# Mutating a minibinder against a Yersinia DUF3757 protein

The target is a DUF3757 domain-containing protein from Yersinia.

Target sequence: MTTKLVALSLFLFSQYILADEKFSCPSKSEINHQQGVYTSNDGKWLGVSLGTENNGYINSFMHVIYIPYKNLDQKIGTLTSCKYSLEFGSVDMYFRDEDSLGDGGMYLSIEGEINWLKSPELLYGSEAYMCTATHTNQCILKRLTHDIVSAYKATF

Starting minibinder: QNFFGSFRYNRVGQLYEYVSEKLSKDDSEKAQDLKKKLQEIEDEFKESIEDEESERELKKLIIEILEILQEYLK

The two are predicted to dock like this:
Amino acid sequence: MTTKLVALSLFLFSQYILADEKFSCPSKSEINHQQGVYTSNDGKWLGVSLGTENNGYINSFMHVIYIPYKNLDQKIGTLTSCKYSLEFGSVDMYFRDEDSLGDGGMYLSIEGEINWLKSPELLYGSEAYMCTATHTNQCILKRLTHDIVSAYKATF
Amino acid sequence: QNFFGSFRYNRVGQLYEYVSEKLSKDDSEKAQDLKKKLQEIEDEFKESIEDEESERELKKLIIEILEILQEYLK
């Protein structure tokens, strides 16, 4: 009786899962600074250069680090920060809109993405993956929806 | 230095000290109000973290401190 509706629902759910949102660090052209505070054009990335207030403009992207959440079987995690070199020193940029998923967390996957290398050592006490590609659009993550994360948490 | 200076929270501690120093140089009511908010972040952190650290909680603290600095500079 309801078998066709269940199959259609599963098919649509599979299609929905495949439409994961790409996520990456902001390009250096999207970052502005004033008084030592660095912000992206959309206001979602924020950083401060430690040291002097006049550390200058962004020279290049350096790297981004991904850390799996311990309780999600190493398959879902978050970014630490996006690191950029400046005229003097460096800046770490942090994504401030993590509450967009409604539970205070950012849920990202690097599964199937290239350019991510597992660190041979723990970083800040955690397993870590690093992307050091030249441009931020080469360090791609998939941003997962709350429904997908909740389904995963319920399974194992 | 403060408890943010442990090896586990060195990133947070460096940022906290930077913002605290900037606010301490300013006697205005705005700066003093923001310094009070900064101290509240430290107090809440001390209450919550003793058993396990997560990257999400660390970033939450960093973002809160950065937002204090951004507000100060507006």

Every structure and binding effect described here is a computed prediction, with no measurement behind it.

## K59L + L66K

In the binder's third helix, Lys59 hydrogen-bonds to target Thr78 and Leu79 and pairs with Glu98. Binder Leu66 rests on target Leu46, Gly47, Val48 and Tyr94. Does K59L + L66K compromise binding?

Prediction: Yes, severely.

No reliable bound structure emerges. Burying lysine's charge in a hydrophobic patch is a plausible cause, though the two mutations cannot be separated. The starting design remains the parent, the best design so far, on which the next candidate is built.

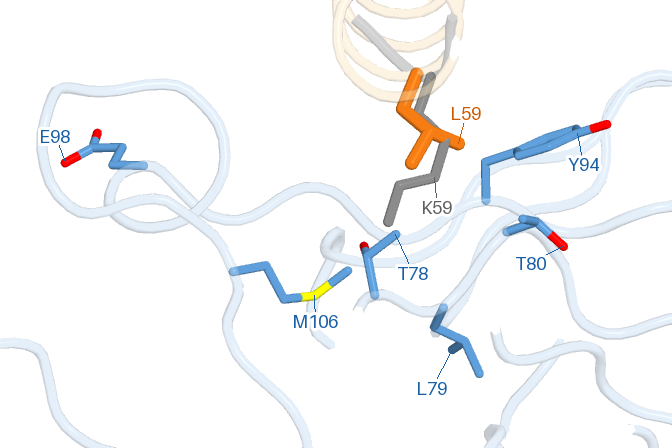
K59L near target Thr78, Leu79 and Glu98, with the old side chain gray, the new one orange and target residues blue. Here and below, any dashes link polar atoms that lie close in one sampled model; the text goes by what most predictions agree on, which may be fewer bonds.

## I62W + L73N

Binder Ile62 touches target Tyr94, while Leu73 lies against target Gln35 and Val37. With I62W + L73N, is binding tightened or loosened?

Prediction: Greatly loosened, by the look of it.

The candidate has no convincing placement. Tryptophan may be too bulky, or polar asparagine a poor partner for target Val37.

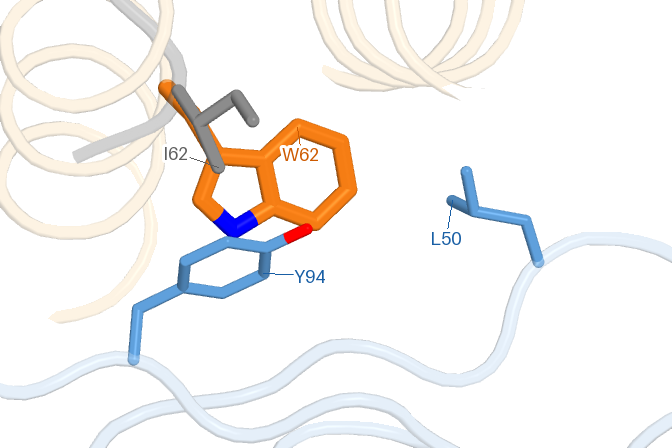
I62W beside target Leu50 and Tyr94.

## Y18N + E67Y

Tyr18, in the binder's first helix, covers target Val48 and Leu50. Binder Glu67 forms a salt bridge with target Arg96. Would Y18N + E67Y be a step backward?

Prediction: Yes, binding worsens sharply.

How this candidate would sit is uncertain. It gives up both an aromatic surface and a charge pair, and either could matter.

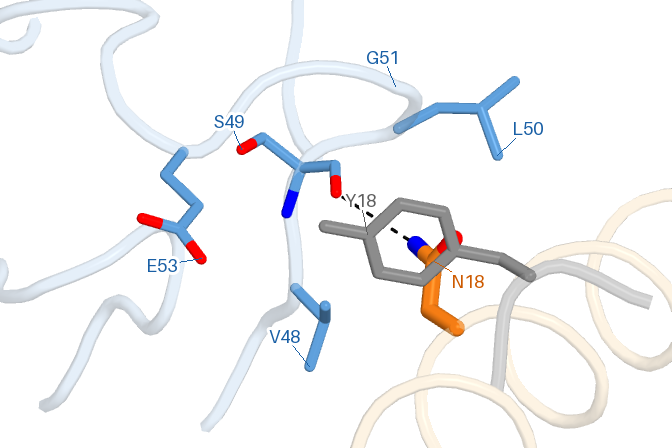
Y18N beside target Val48, Leu50 and Gly51.

## R11K + R56I + I63F + E67L

Binder Arg11 only grazes the target, Arg56 contacts target Gly105 and Tyr107, and Ile63 and Glu67 both meet target Arg96. Does R11K + R56I + I63F + E67L cost any binding?

Prediction: Yes, a great deal.

There is no dependable complex to inspect. The hydrophobic replacements cannot supply the hydrogen bond to target Tyr107 or the salt bridge to Arg96, which may contribute.

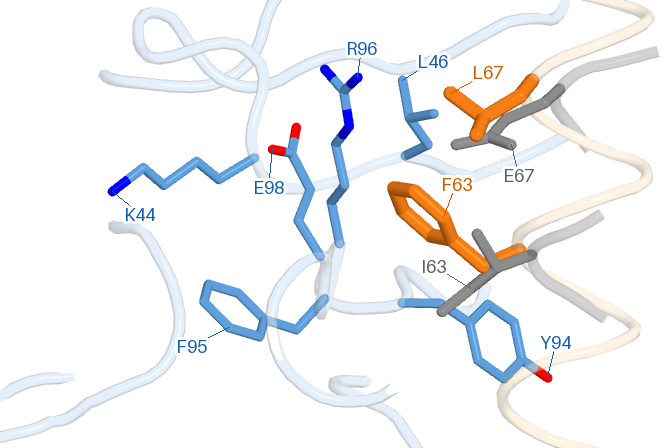
I63F and E67L near target Leu46, Tyr94 and Arg96.

## E52D + E53D + E55S + L73I

The binder's loop residues Glu52 and Glu53 hardly reach the target. Its Glu55 rests on target Ile67, Thr78 and Thr80, and its Leu73 on Gln35 and Val37. Does E52D + E53D + E55S + L73I bind better or worse than the parent?

Prediction: Neither; binding looks about equal.

Ser55 only brushes target Thr78, while Ile73 adds target Gln34. Small losses and gains may cancel, and the parent stays.

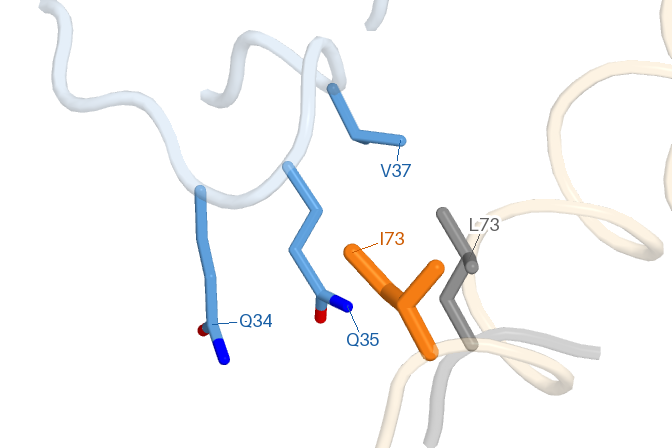
L73I beside target Gln34, Gln35 and Val37.

## Q14H + E55K

Binder Gln14 skims target Leu50, and Glu55 sits against target Ile67, Thr78 and Thr80. What does Q14H + E55K do to binding?

Prediction: Binding becomes weaker.

The new contacts cannot be assigned with confidence. Serine is tolerated at 55 in the previous candidate, so adding positive charge is a likelier problem than losing the acid, though His14 could also be responsible.

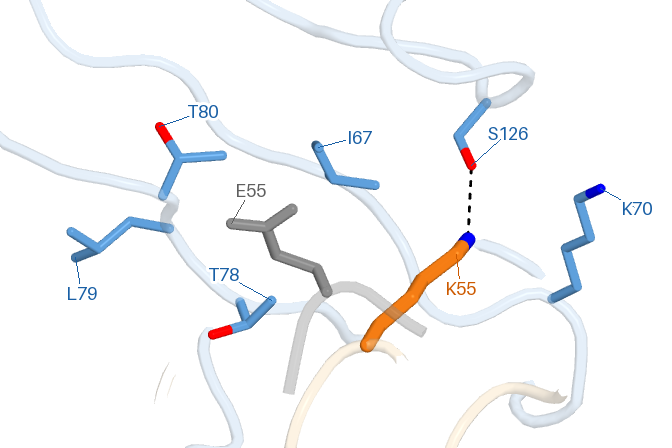
E55K near target Ile67, Lys70, Thr78 and Thr80.

## F7Q + L66M

Binder Phe7, in the first helix, has no lasting target contact. Leu66 occupies the patch formed by target Leu46, Gly47, Val48 and Tyr94. Does F7Q + L66M compromise binding?

Prediction: It doesn't; it strengthens it greatly.

Gln7 reaches target Tyr124, and Met66 keeps leucine's partners. Elsewhere, binder Arg11 gains a salt bridge to target Asp92, while Leu15 and Gln70 settle against target Val48 and Val37, respectively. Flexible methionine may let the helices seat better, but neither mutation is tested alone. This candidate becomes the parent.

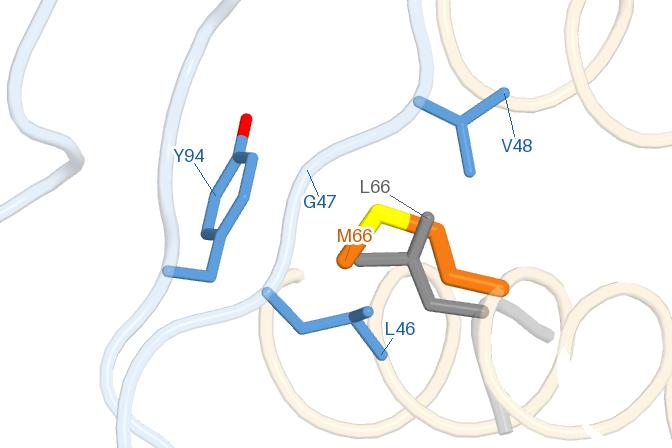
L66M against target Leu46, Gly47, Val48 and Tyr94.

## M66A + Q70E

Binder Met66 spans that hydrophobic patch, while Gln70 touches target Val37 and hydrogen-bonds to Arg96. With M66A + Q70E, is binding tightened or loosened?

Prediction: Seemingly neither.

Ala66 reaches only target Leu46, but Glu70 makes a salt bridge with target Arg96. The charge pair may offset the lost packing. Neither mutation is kept.

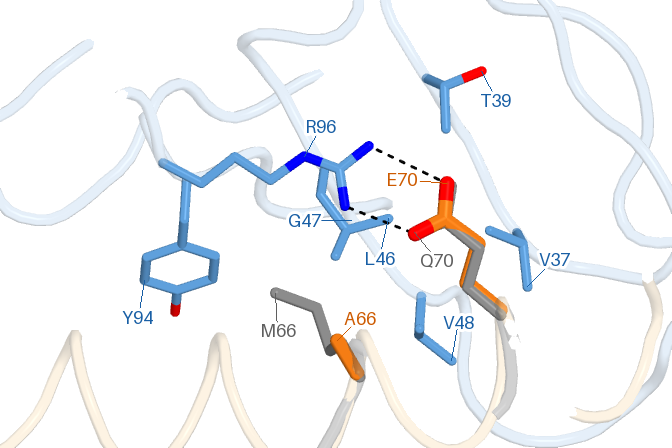
Q70E and M66A near target Val37, Leu46 and Arg96.

## R11V + L15F + L69V + L73A

Binder Arg11 pairs with target Asp92. Between them, binder Leu15, Leu69 and Leu73 cover target Val48, Val37 and Gln35. Would R11V + L15F + L69V + L73A be a step backward?

Prediction: Yes, binding worsens.

Val11 meets target Tyr124, and Phe15 meets target Leu50 and Tyr94. However, the salt bridge disappears, Val69 loses target Val37, and Ala73 scarcely reaches target Gln35. These losses probably outweigh the new contacts.

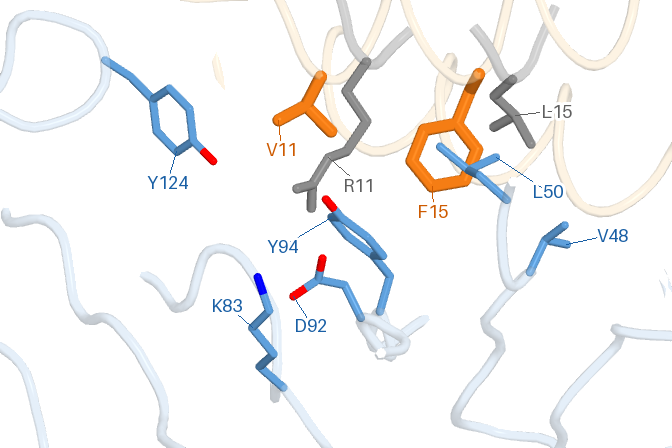
L15F and R11V near target Leu50, Asp92, Tyr94 and Tyr124.

## Q7D + R11K + R56H + M66A

Binder Gln7 touches target Tyr124, Arg11 pairs with target Asp92, and Met66 fills the hydrophobic patch. Binder Arg56 engages target Tyr69, Asp103, Gly105 and Tyr107. Does Q7D + R11K + R56H + M66A cost any binding?

Prediction: No appreciable cost; binding holds.

Asp7 loses contact and Ala66 retains only target Leu46. Lys11 preserves the salt bridge, His56 hydrogen-bonds to the target backbone at Asp103 and Gly104, and binder Phe4 picks up target Leu123, perhaps compensating. The parent is unchanged.

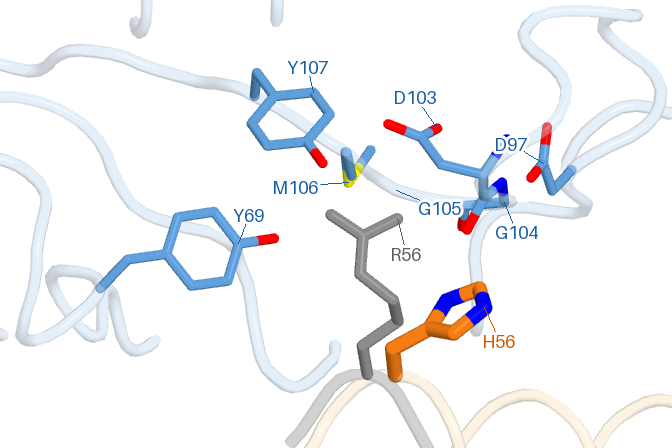
R56H near target Asp103, Gly104 and Tyr107.

## E55K + E67D

Binder Glu55 lies on target Thr80, and Glu67 pairs with target Arg96. Does E55K + E67D bind better or worse than the parent?

Prediction: Much worse.

Asp67 keeps the salt bridge. Lys55 hydrogen-bonds to target Ser126 but sits close to target Lys70. Repulsion there would fit both E55K candidates, although the shorter acid at 67 may also contribute.

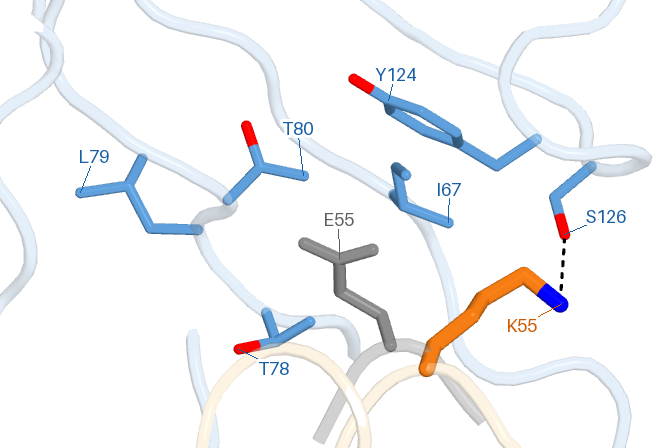
E55K near target Thr80, Tyr124 and Ser126.

## E55S + M66W

Binder Glu55 contacts target Thr80, while Met66 lies across target Leu46, Gly47, Val48 and Tyr94. What consequence does E55S + M66W have?

Prediction: Binding becomes far weaker.

No trustworthy bound arrangement appears. Since E55S is tolerated in an earlier candidate, suspicion falls on tryptophan, whose rigid rings may not fit the patch.

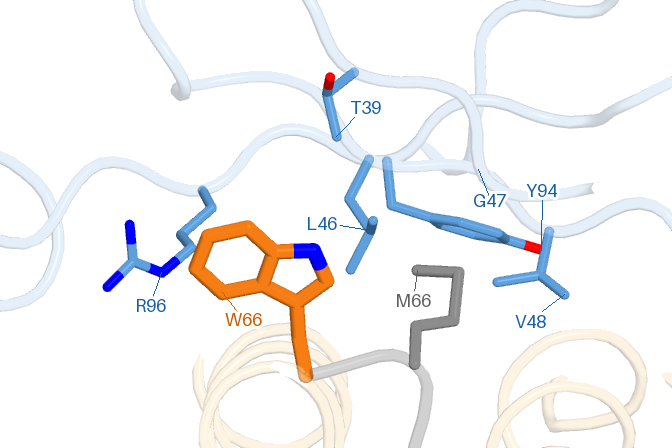
M66W against target Leu46, Gly47, Val48 and Tyr94.

## K59G + L73I

Binder Lys59 hydrogen-bonds to target Thr78 and Leu79 and leans on Thr80 and Tyr94. Binder Leu73 touches target Gln35. Does K59G + L73I compromise binding?

Prediction: No, binding is essentially intact.

Gly59 makes only faint contact, while Ile73 spreads over target Gln34, Gln35 and Val37. Either lysine matters less than its contacts suggest or isoleucine compensates. The parent is retained.

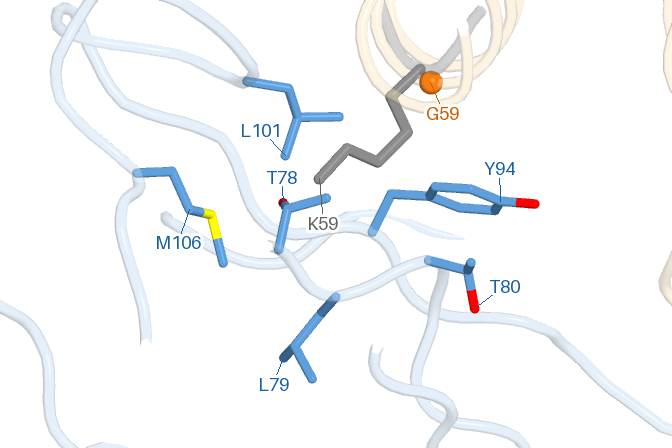
K59G near target Thr78, Leu79, Tyr94 and Leu101.

## R8I + E55M + K59E + I62P

Binder Arg8, Glu55 and Ile62 touch target Tyr124, Thr80 and Tyr94, respectively, and Lys59 bonds to target Thr78 and Leu79. With R8I + E55M + K59E + I62P, is binding tightened or loosened?

Prediction: Loosened, it appears.

Ile8 loses contact, but Met55 finds target Ile67 and Tyr69, Glu59 bonds to target Thr78, and Pro62 still meets target Tyr94. The contacts offer no clear explanation. Proline, which lacks a backbone hydrogen-bond donor, may destabilize the third helix.

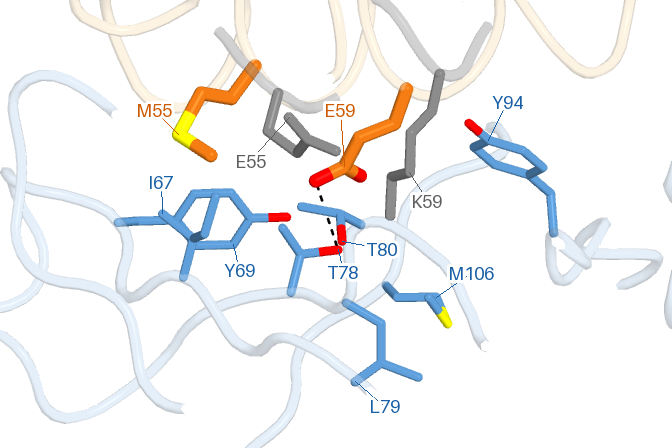
K59E and E55M near target Ile67, Tyr69 and Thr78.

## F3I + F4L + S6H + Y18F

Binder Phe3, Phe4 and Ser6, early in the first helix, make no consistent target contact. Tyr18 covers target Val48, Leu50 and Gly51. Would F3I + F4L + S6H + Y18F be a step backward?

Prediction: No, a step forward for binding.

Ile3 now contacts target Leu123 and Tyr124, and Leu4 contacts target Ile67 and Thr80. His6 stays off the interface, and Phe18 keeps tyrosine's partners. The extended hydrophobic contact is the likeliest benefit, though no mutation is isolated. All four carry forward into the new parent.

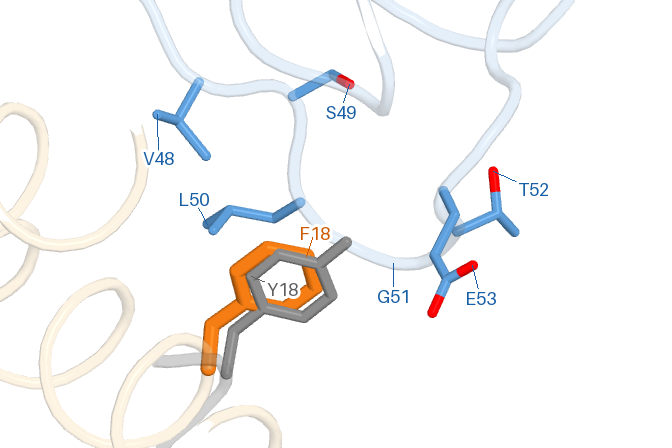
Y18F beside target Val48, Leu50 and Gly51.

## R56H + M66A

Binder Arg56 now rests on target Gly105 and Tyr107, hydrogen-bonding to the latter. Met66 still spans the target's hydrophobic patch. Does R56H + M66A cost any binding?

Prediction: Yes, the loss is large.

His56 turns to target Asp103 and Gly104, and Ala66 touches only target Leu46. Both mutations are tolerated alongside Q7D + R11K in the previous parent, so their cost seems to depend on the surrounding sequence.

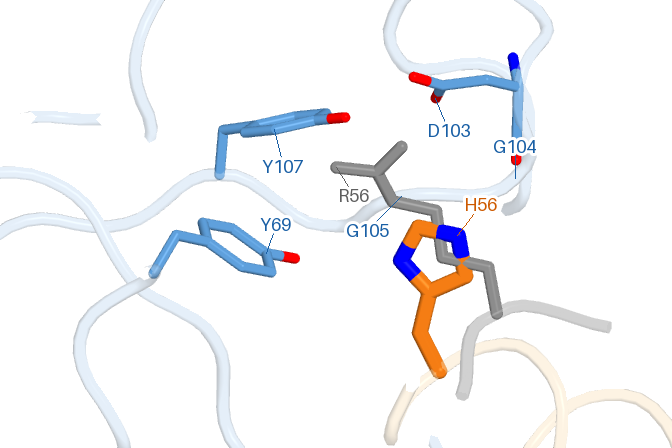
R56H near target Asp103, Gly104, Gly105 and Tyr107.

## E55F + R56H

Binder Glu55 only skims target Tyr69 in this parent, while Arg56 holds target Gly105 and Tyr107. Does E55F + R56H leave binding better or worse?

Prediction: Worse.

Phe55 lands on target Thr80 and Tyr124, and His56 bonds to the backbone of target Asp103 and Gly104. The binder shifts, and its Leu4 loses target Ile67 and Thr80. Phenylalanine may be competing with Leu4 for the same surface.

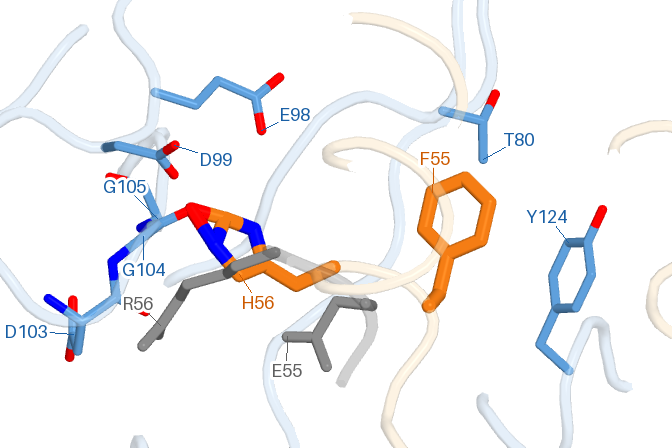
R56H and E55F near target Thr80, Asp103, Gly104 and Tyr124.

## R11H + L15F + K22R + I63Q

Binder Arg11 and Lys22 form salt bridges with target Asp92 and Glu53, respectively. Leu15 touches target Val48 and Leu50, and Ile63 touches target Arg96. How does R11H + L15F + K22R + I63Q affect binding?

Prediction: Binding becomes much weaker.

Arg22 keeps its salt bridge, but His11 trades target Asp92 for Tyr94. Phe15 also meets that tyrosine, Gln63 moves to target Leu101, and the binder shifts, losing its Leu4 contacts. Both L15F candidates also remove the charge at 11, so either change could be at fault.

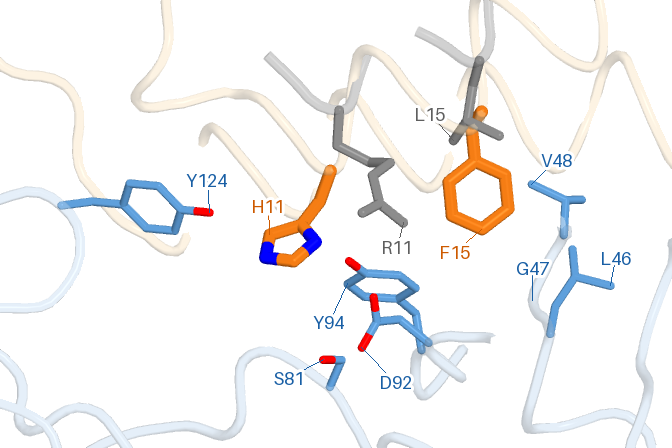
L15F and R11H near target Val48, Asp92 and Tyr94.

## The final design and what this target wants

The best design is F3I + F4L + S6H + F7Q + Y18F + L66M. It has a confidently modelled interface and is predicted to bind far better than the start.

Final sequence: QNILGHQRYNRVGQLYEFVSEKLSKDDSEKAQDLKKKLQEIEDEFKESIEDEESERELKKLIIEIMEILQEYLK

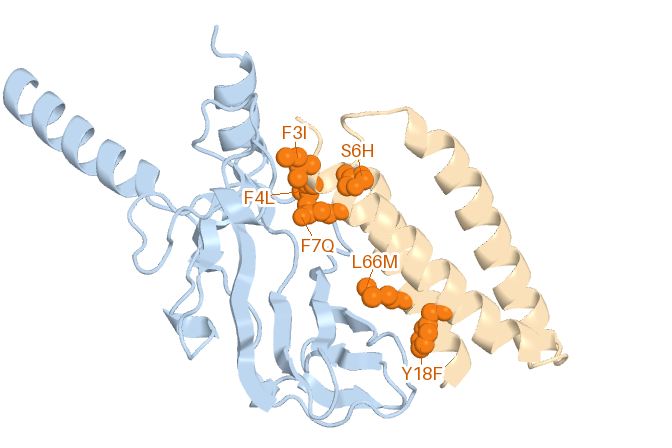
The whole final complex, with the target pale blue, the binder pale orange and side chains that differ from the start as orange spheres.

The predictions favor a hydrophobic face over target Val37, Leu46, Val48, Leu50 and Tyr94, supplied by binder Leu15, Phe18, Ile62, Met66 and Leu69. They point to an aromatic ring at 18, flexible methionine at 66, and leucine or isoleucine nearby at 73. Aliphatic residues at binder positions 3 and 4, together with Gln7, extend the interface toward target Ile67, Leu123 and Tyr124.

Around that face, they favor complementary charges: positive at binder 11 and 22 for target Asp92 and Glu53, and negative at 67 for target Arg96. Arginine is the safer choice at binder 56, while Lys59 looks replaceable in at least one setting.

Because every candidate combines mutations, the cautions are inferences. The predictions argue against lysine or tryptophan at binder 66, lysine at 55, bulky rings at 15, 55 or 62, and proline within the third helix. Alanine at 66 and histidine at 56 are risky, since their tolerance in one parent does not carry over to the next.